Designing a minibinder against ribonuclease H from Idiomarina loihiensis

Target sequence: MSNSKTVHLYTDGSCLGNPGPGGYGAVLEYGKHHKELSQGYRLTTNNRMEMLATIAGLRELKRSCHVILTTDSQYVKQGVEQWMHRWKQNGWRTSARKAVKNKDLWQQLDEEVNRHKVEWKWIKGHSGHKQNERCDELARDAATREPMLEDEGFGGE

Starting binder: DADEAAVERRMMREMERQLARRGGRLTPRQRRQAARMIREELRRHRGGRSSEDIIEAVEFILIFYFL

Nothing here was tested at the bench; all structures and binding effects are computed predictions.

Predicted engagement of the target intensifies with F64M. In helix 3 of the binder, F64 lies against target V7, L28, Y30, K35 and L61. Methionine keeps L28 and L61 and hydrogen bonds to K35 through the backbone, while binder E56 gains a hydrogen bond to the backbone of target K32. A flexible chain may suit this largely nonpolar patch better than a rigid ring. This mutant becomes the reference, the best design so far.

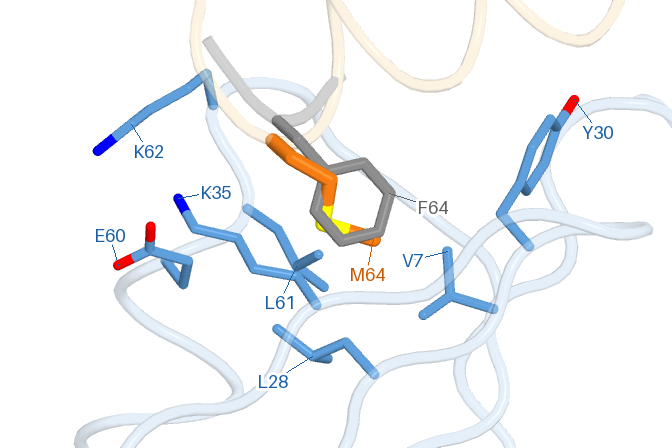
F64M beside target L28, K35 and L61, with the old side chain gray, the new one orange and target residues blue. Here and below, any dashes link polar atoms that lie close in one sampled model; the discussion ignores those that don't recur across predictions.

If L67P is introduced, binding is expected to stay about the same. The binder's terminal leucine has no steady contact, and proline only grazes target K62 and R63. Binder F66 gains a backbone hydrogen bond to target R63 while M64 loses its bond to K35, perhaps an even trade. The reference stands.

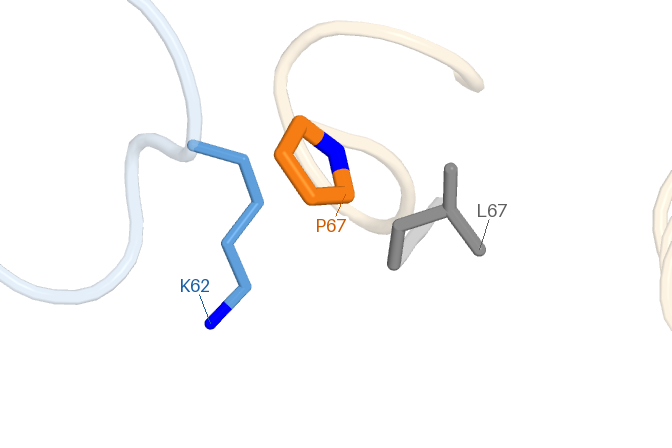
L67P near target K62, with the old binder laid onto the new pose.

With D53Q in place, the binder plausibly binds worse in the prediction. D53, in helix 3, forms a salt bridge with target K32. Neutral glutamine makes no steady contact, and binder E41 stops packing on target H33. The lysine appears to need a charged partner, and D53 stays.

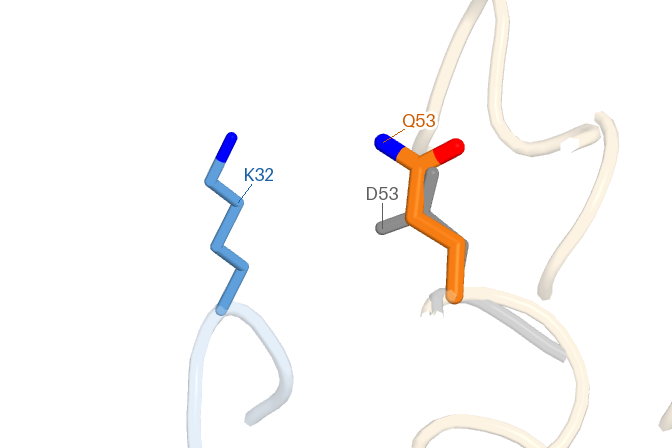
D53Q beside target K32.

The model suggests that A5R+D53Q leaves affinity lower than the reference's. Binder position 5, in helix 1, is off the interface with either side chain, and Q53 merely brushes target K32. The missing salt bridge is again the likely cause, and both edits are dropped.

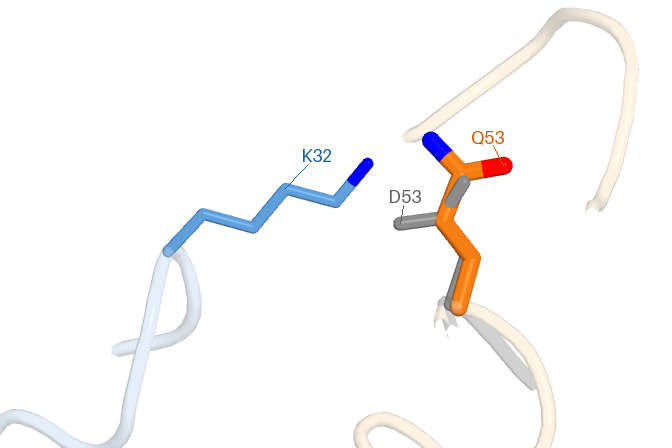
D53Q and target K32 in the double mutant.

Predicted engagement persists essentially unchanged with D1S. Neither aspartate nor serine at the binder's first position holds on to the target, so the edit is set aside.

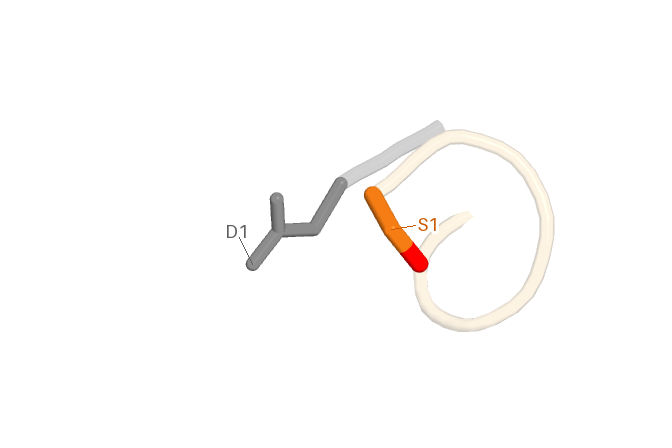
D1S, with no target residue close enough to draw.

Introducing Q33K+L67P is expected to improve binding. Binder position 33, in helix 2, makes no steady contact before or after. P67 again skims target K62 and R63, the same backbone hydrogen bonds are traded, and binder R22 now packs on target R63. Since L67P alone made little difference, the gain presumably needs Q33K, though no contact of that lysine explains it. Both edits enter the reference.

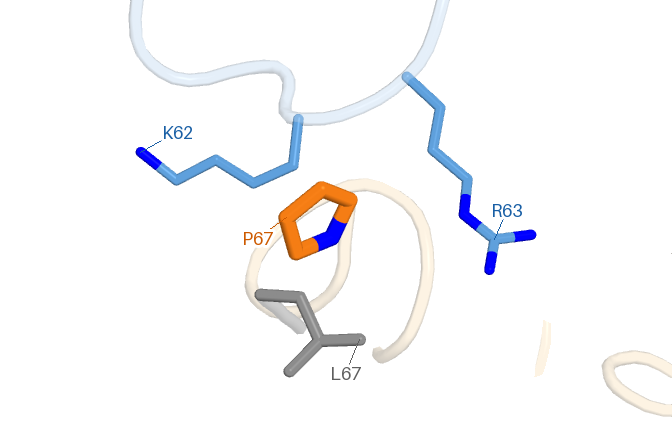
L67P near target K62 and R63, with the old binder laid onto the new pose.

Carrying Q18M+E40R+G48I+E52P, the binder plausibly binds better, as modelled. Binder positions 18, 40 and 52, one in each helix, stay clear of the target. In the loop, a faint touch of G48 on target K32 gives way to an equally faint one of I48 on H33. The contacts explain little, and no single edit can be credited. All four are carried forward.

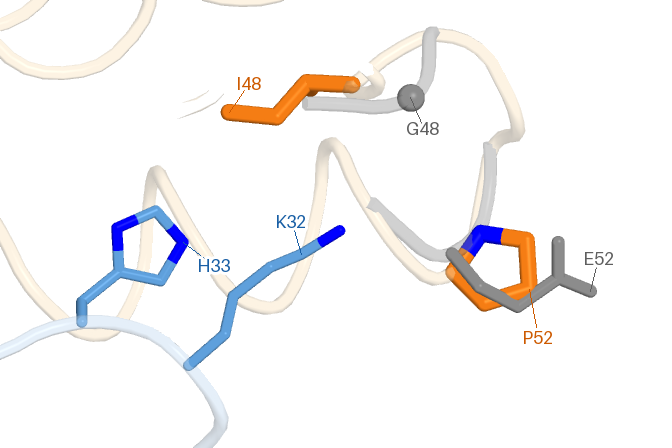
G48I and E52P near target K32 and H33.

The model puts affinity higher with R13A+M37L+I38M+R46P. These binder positions, in helices 1 and 2 and the following loop, have no steady target contact in either form. Yet two salt bridges appear, from binder E56 to target K32 and from binder E59 to target K5. The edits may together adjust how helix 3 presents its acidic side chains. This mutant is the new reference.

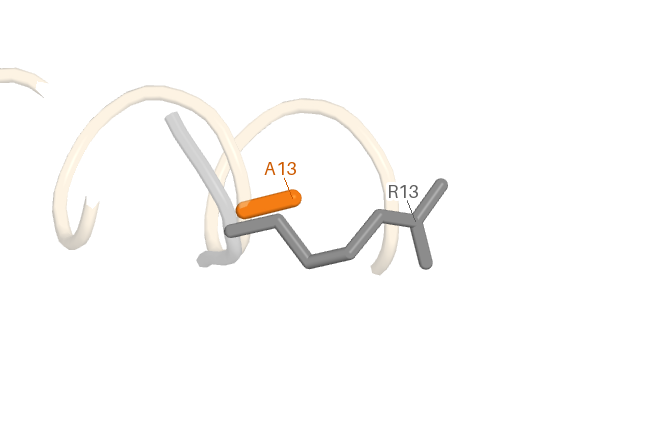
R13A, with no target residue within drawing range.

Engagement by the A13R+D53E+I55V+M64L mutant is predicted to hold roughly level. Binder positions 13 and 55 remain off the interface, and E53 preserves the salt bridge to target K32. L64 covers target L28, K35 and L61 as methionine does, adding E60 but lacking the backbone hydrogen bond. Binder H45 loses its packing on target H33, and E56 its bridge to K32. Conserving charge at 53 and nonpolar character at 64 seems tolerable, but the reference is retained.

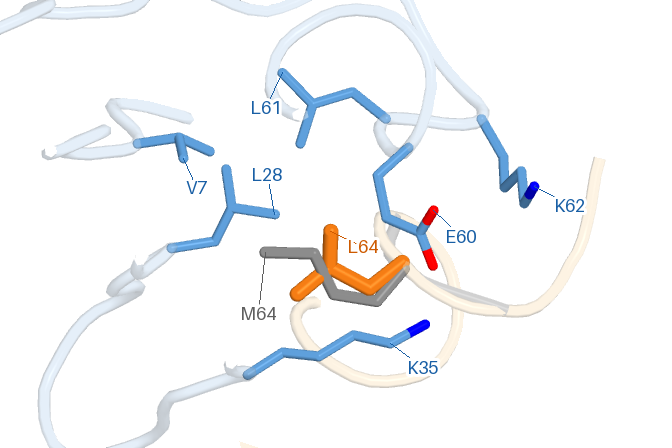
M64L among target L28, K35, E60 and L61.

If E56S+Y65A is introduced, binding is predicted to weaken. Both sit in helix 3. Binder E56 packs on target Y30, G31 and H33 and holds K32 by both backbone and charge, whereas serine hardly reaches Y30 and H33. Alanine gives up the packing of binder Y65 on target K35. New contacts from binder I63 to target L61 and P67 to K62 apparently cannot compensate. Either truncation could be responsible, and neither is kept.

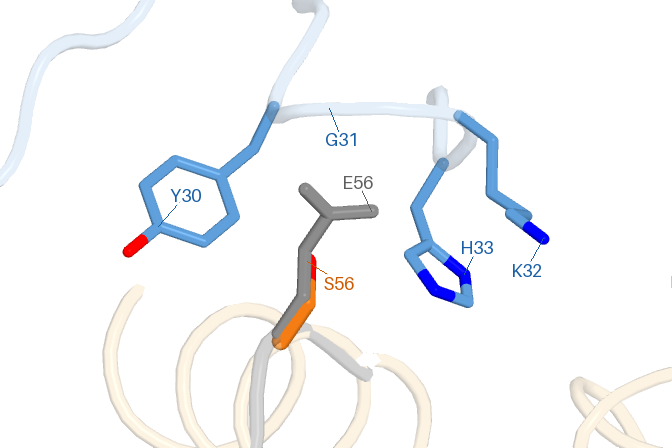
E56S beside target Y30, G31, K32 and H33.

With L19M, modelled binding is plausibly much the same. Leucine and methionine at this helix 1 position both just graze target R63, so little is at stake. L19 remains.

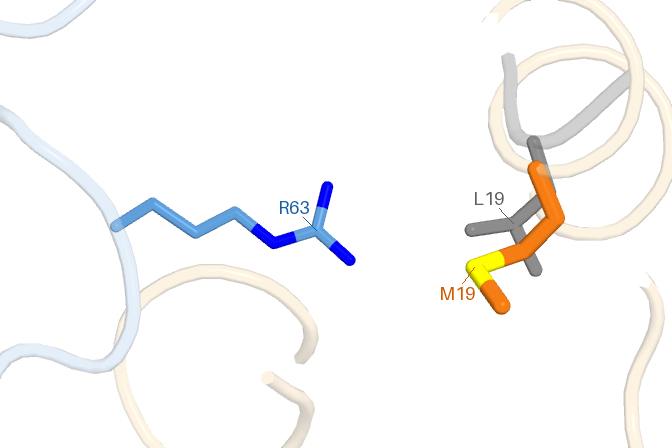
L19M near target R63.

The model suggests that M64D leaves affinity far lower. Methionine rests on target L28, K35 and L61, but with aspartate no reliable binding pose emerges, so new contacts cannot be read. A short, charged side chain would likely fill the patch poorly and pay heavily for shedding water beside two leucines. The edit is rejected.

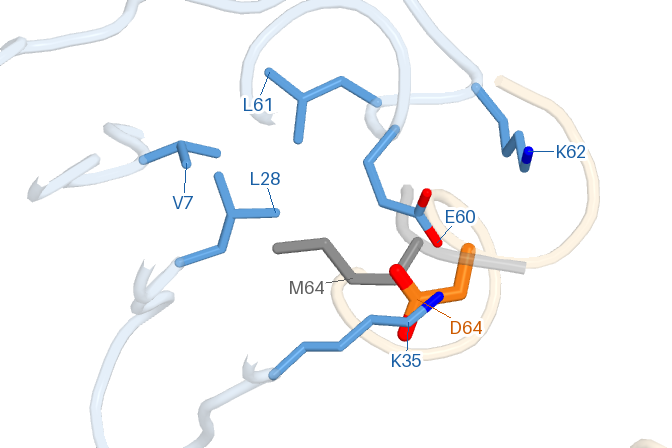
M64D laid onto the reference's pose, near target L28, K35 and L61.

Predicted engagement wanes sharply with R22F+E41D+D53M+F66H. Binder position 22 loses target R63, and D41, in helix 2, keeps the hydrogen bond to target H33 without the packing. H66 rests on target K62 where F66 bonded to R63 through the backbone. M53 cannot form a salt bridge with target K32, which also loses its hydrogen bond and packing with binder H45 and its bridge to E56. Releasing K32 is a likely contributor, although the edits cannot be separated. None is adopted.

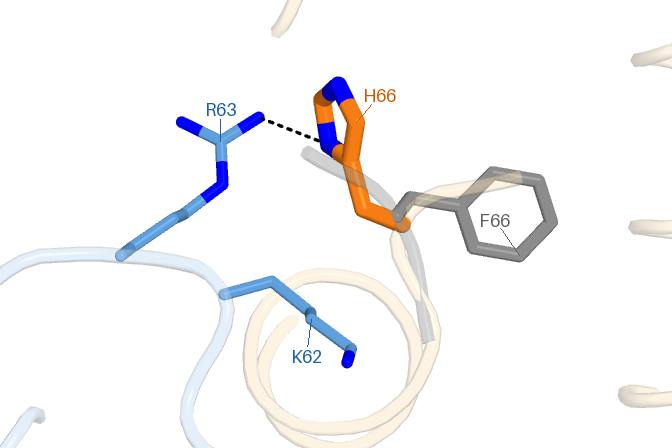
F66H near target K62 and R63.

Introducing R22D+A57F+F66A+P67R is expected to weaken binding greatly. Binder D22 replaces a like-charge encounter with target R63 by a salt bridge, and F57, in helix 3, packs on target H33 as alanine does. However, binder positions 66 and 67 lose their backbone hydrogen bonds to R63, E56 comes off H33, and M64 stops packing on K35. The larger ring may crowd the interface, or the tail may loosen. One attractive charge pair does not rescue the set, which is discarded.

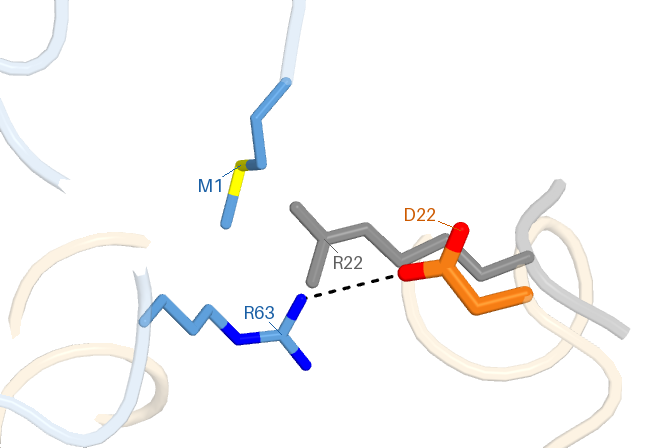
R22D beside target M1 and R63.

With R22F+H45R+E56D+E59Q in place, the modelled binder plausibly binds worse. Binder F22 leaves target R63 and just brushes M1, while R45 keeps target K32 but loses H33. The shorter D56 abandons target Y30 through H33 and pairs with K5 instead. Q59 still lies on Y30, without glutamate's hydrogen bond to it or salt bridge to K5. This suggests that the reach of the acids matters along with their charge. The reference stays.

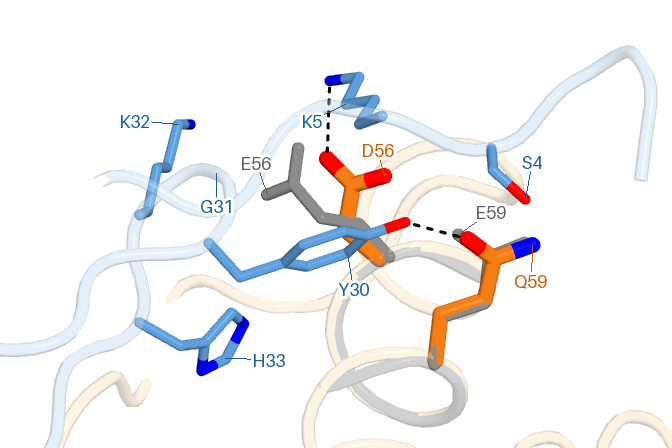
E56D and E59Q near target K5, Y30, K32 and H33.

The model puts affinity far lower with E41Y+H45F. Binder Y41 still packs on and hydrogen bonds to target H33. F45, lacking histidine's polar nitrogens, loses the hydrogen bond and packing at target K32 and scarcely meets H33. Binder Y65 gains a hydrogen bond to target K35, but E56 loses its salt bridge, A57 its packing on H33 and M64 its packing on K35. The two bulky rings may unseat helix 3, and neither is retained.

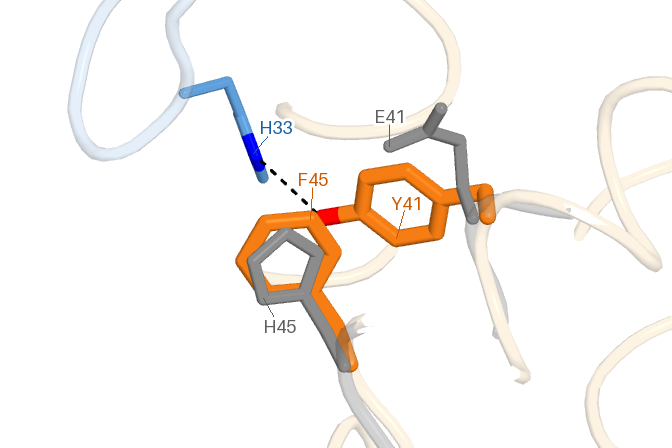
H45F and E41Y near target H33, with the old binder laid onto the new pose.

Predicted engagement stays about level with L19R+R22Q. In helix 1, Q22 withdraws from target R63 while R19 brings another positive charge close to it. Binder L62 and P67 also lose their contacts with R63. This edge of the interface seems forgiving, and the reference is unchanged.

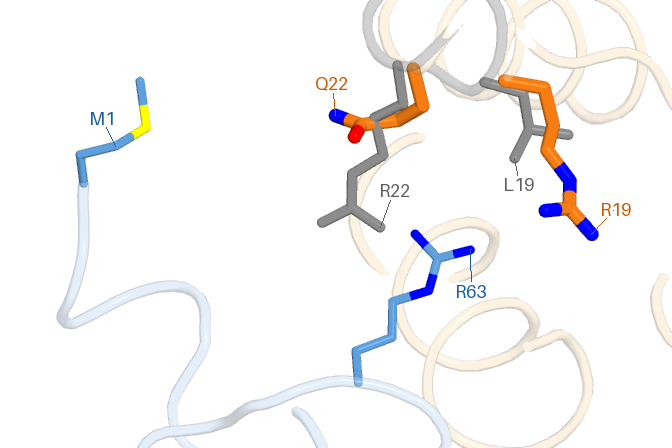
R22Q and L19R near target M1 and R63.

If I63S is introduced, binding is expected to weaken. Binder I63, in helix 3, packs on target V7, Y30 and C65. Serine keeps the backbone-to-backbone hydrogen bond with target K62 but none of that packing, and binder H45 and M64 lose packing on target H33 and K35, respectively. Nonpolar bulk thus appears to matter here, and isoleucine stays.

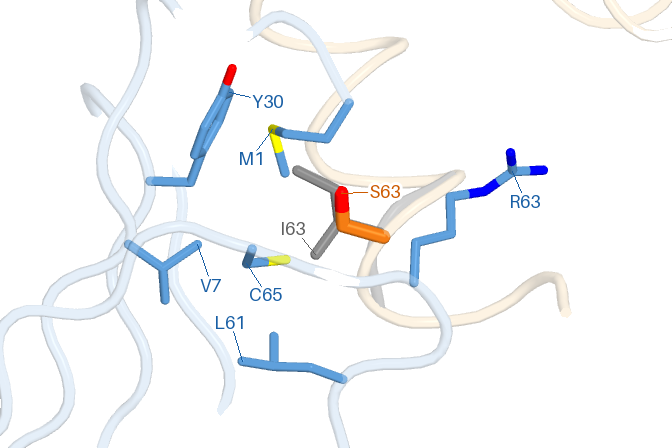
I63S among target V7, Y30, L61 and C65.

With E41M+M64E, the binder plausibly binds far worse in the model. Binder M41 packs on target H33 without a hydrogen bond. E64 forms a salt bridge with target K35, but leaves L28 and L61 and sits against the like-charged E60. Binder I63 picks up target L61, yet H45 and E56 loosen their hold on K32, and A57 leaves H33. The result echoes M64D, although E41M may share the blame. Both edits are dropped.

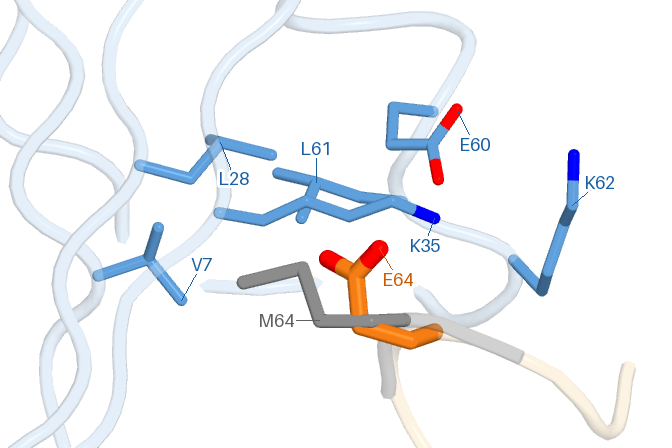
M64E near target L28, K35, E60 and L61.

The best design overall is therefore the reference carrying R13A+Q18M+Q33K+M37L+I38M+E40R+R46P+G48I+E52P+F64M+L67P. It is predicted to bind far better than the starting binder, with a confidently modelled interface.

Final binder: DADEAAVERRMMAEMERMLARRGGRLTPRQRRKAARLMRRELRRHPGIRSSPDIIEAVEFILIMYFP

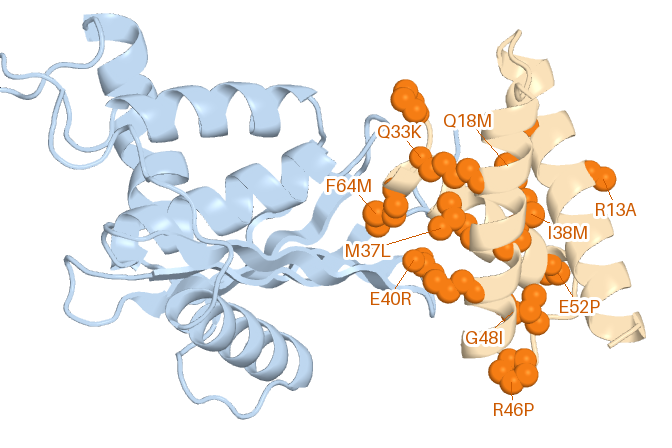
The final complex, with the target pale blue, the binder pale orange and side chains that differ from the start as orange spheres.

The predictions favor a binder whose helix 3 combines nonpolar packing with well-placed acids. Position 64 is best served by methionine, or perhaps leucine, against target L28 and L61. Position 63 needs a hydrophobic side chain such as isoleucine against target V7, Y30 and C65. Binder F60 covers target Y30, H33 and H34, though it was never varied. An acid at 53 should face target K32, with glutamates at 56 and 59 reaching K32, Y30 and K5. Binder E41 and H45 supply polar contacts to target H33 and K32, and Y65 packs on K35, though these and the two glutamates were changed only in combination.

The predictions disfavor an acid at 64, a small polar residue at 63 and loss of the charge at 53. Added aromatic bulk at 41, 45 or 57 is suspect, on evidence from combined edits alone, and a new salt bridge offers little protection when the surrounding contacts are lost.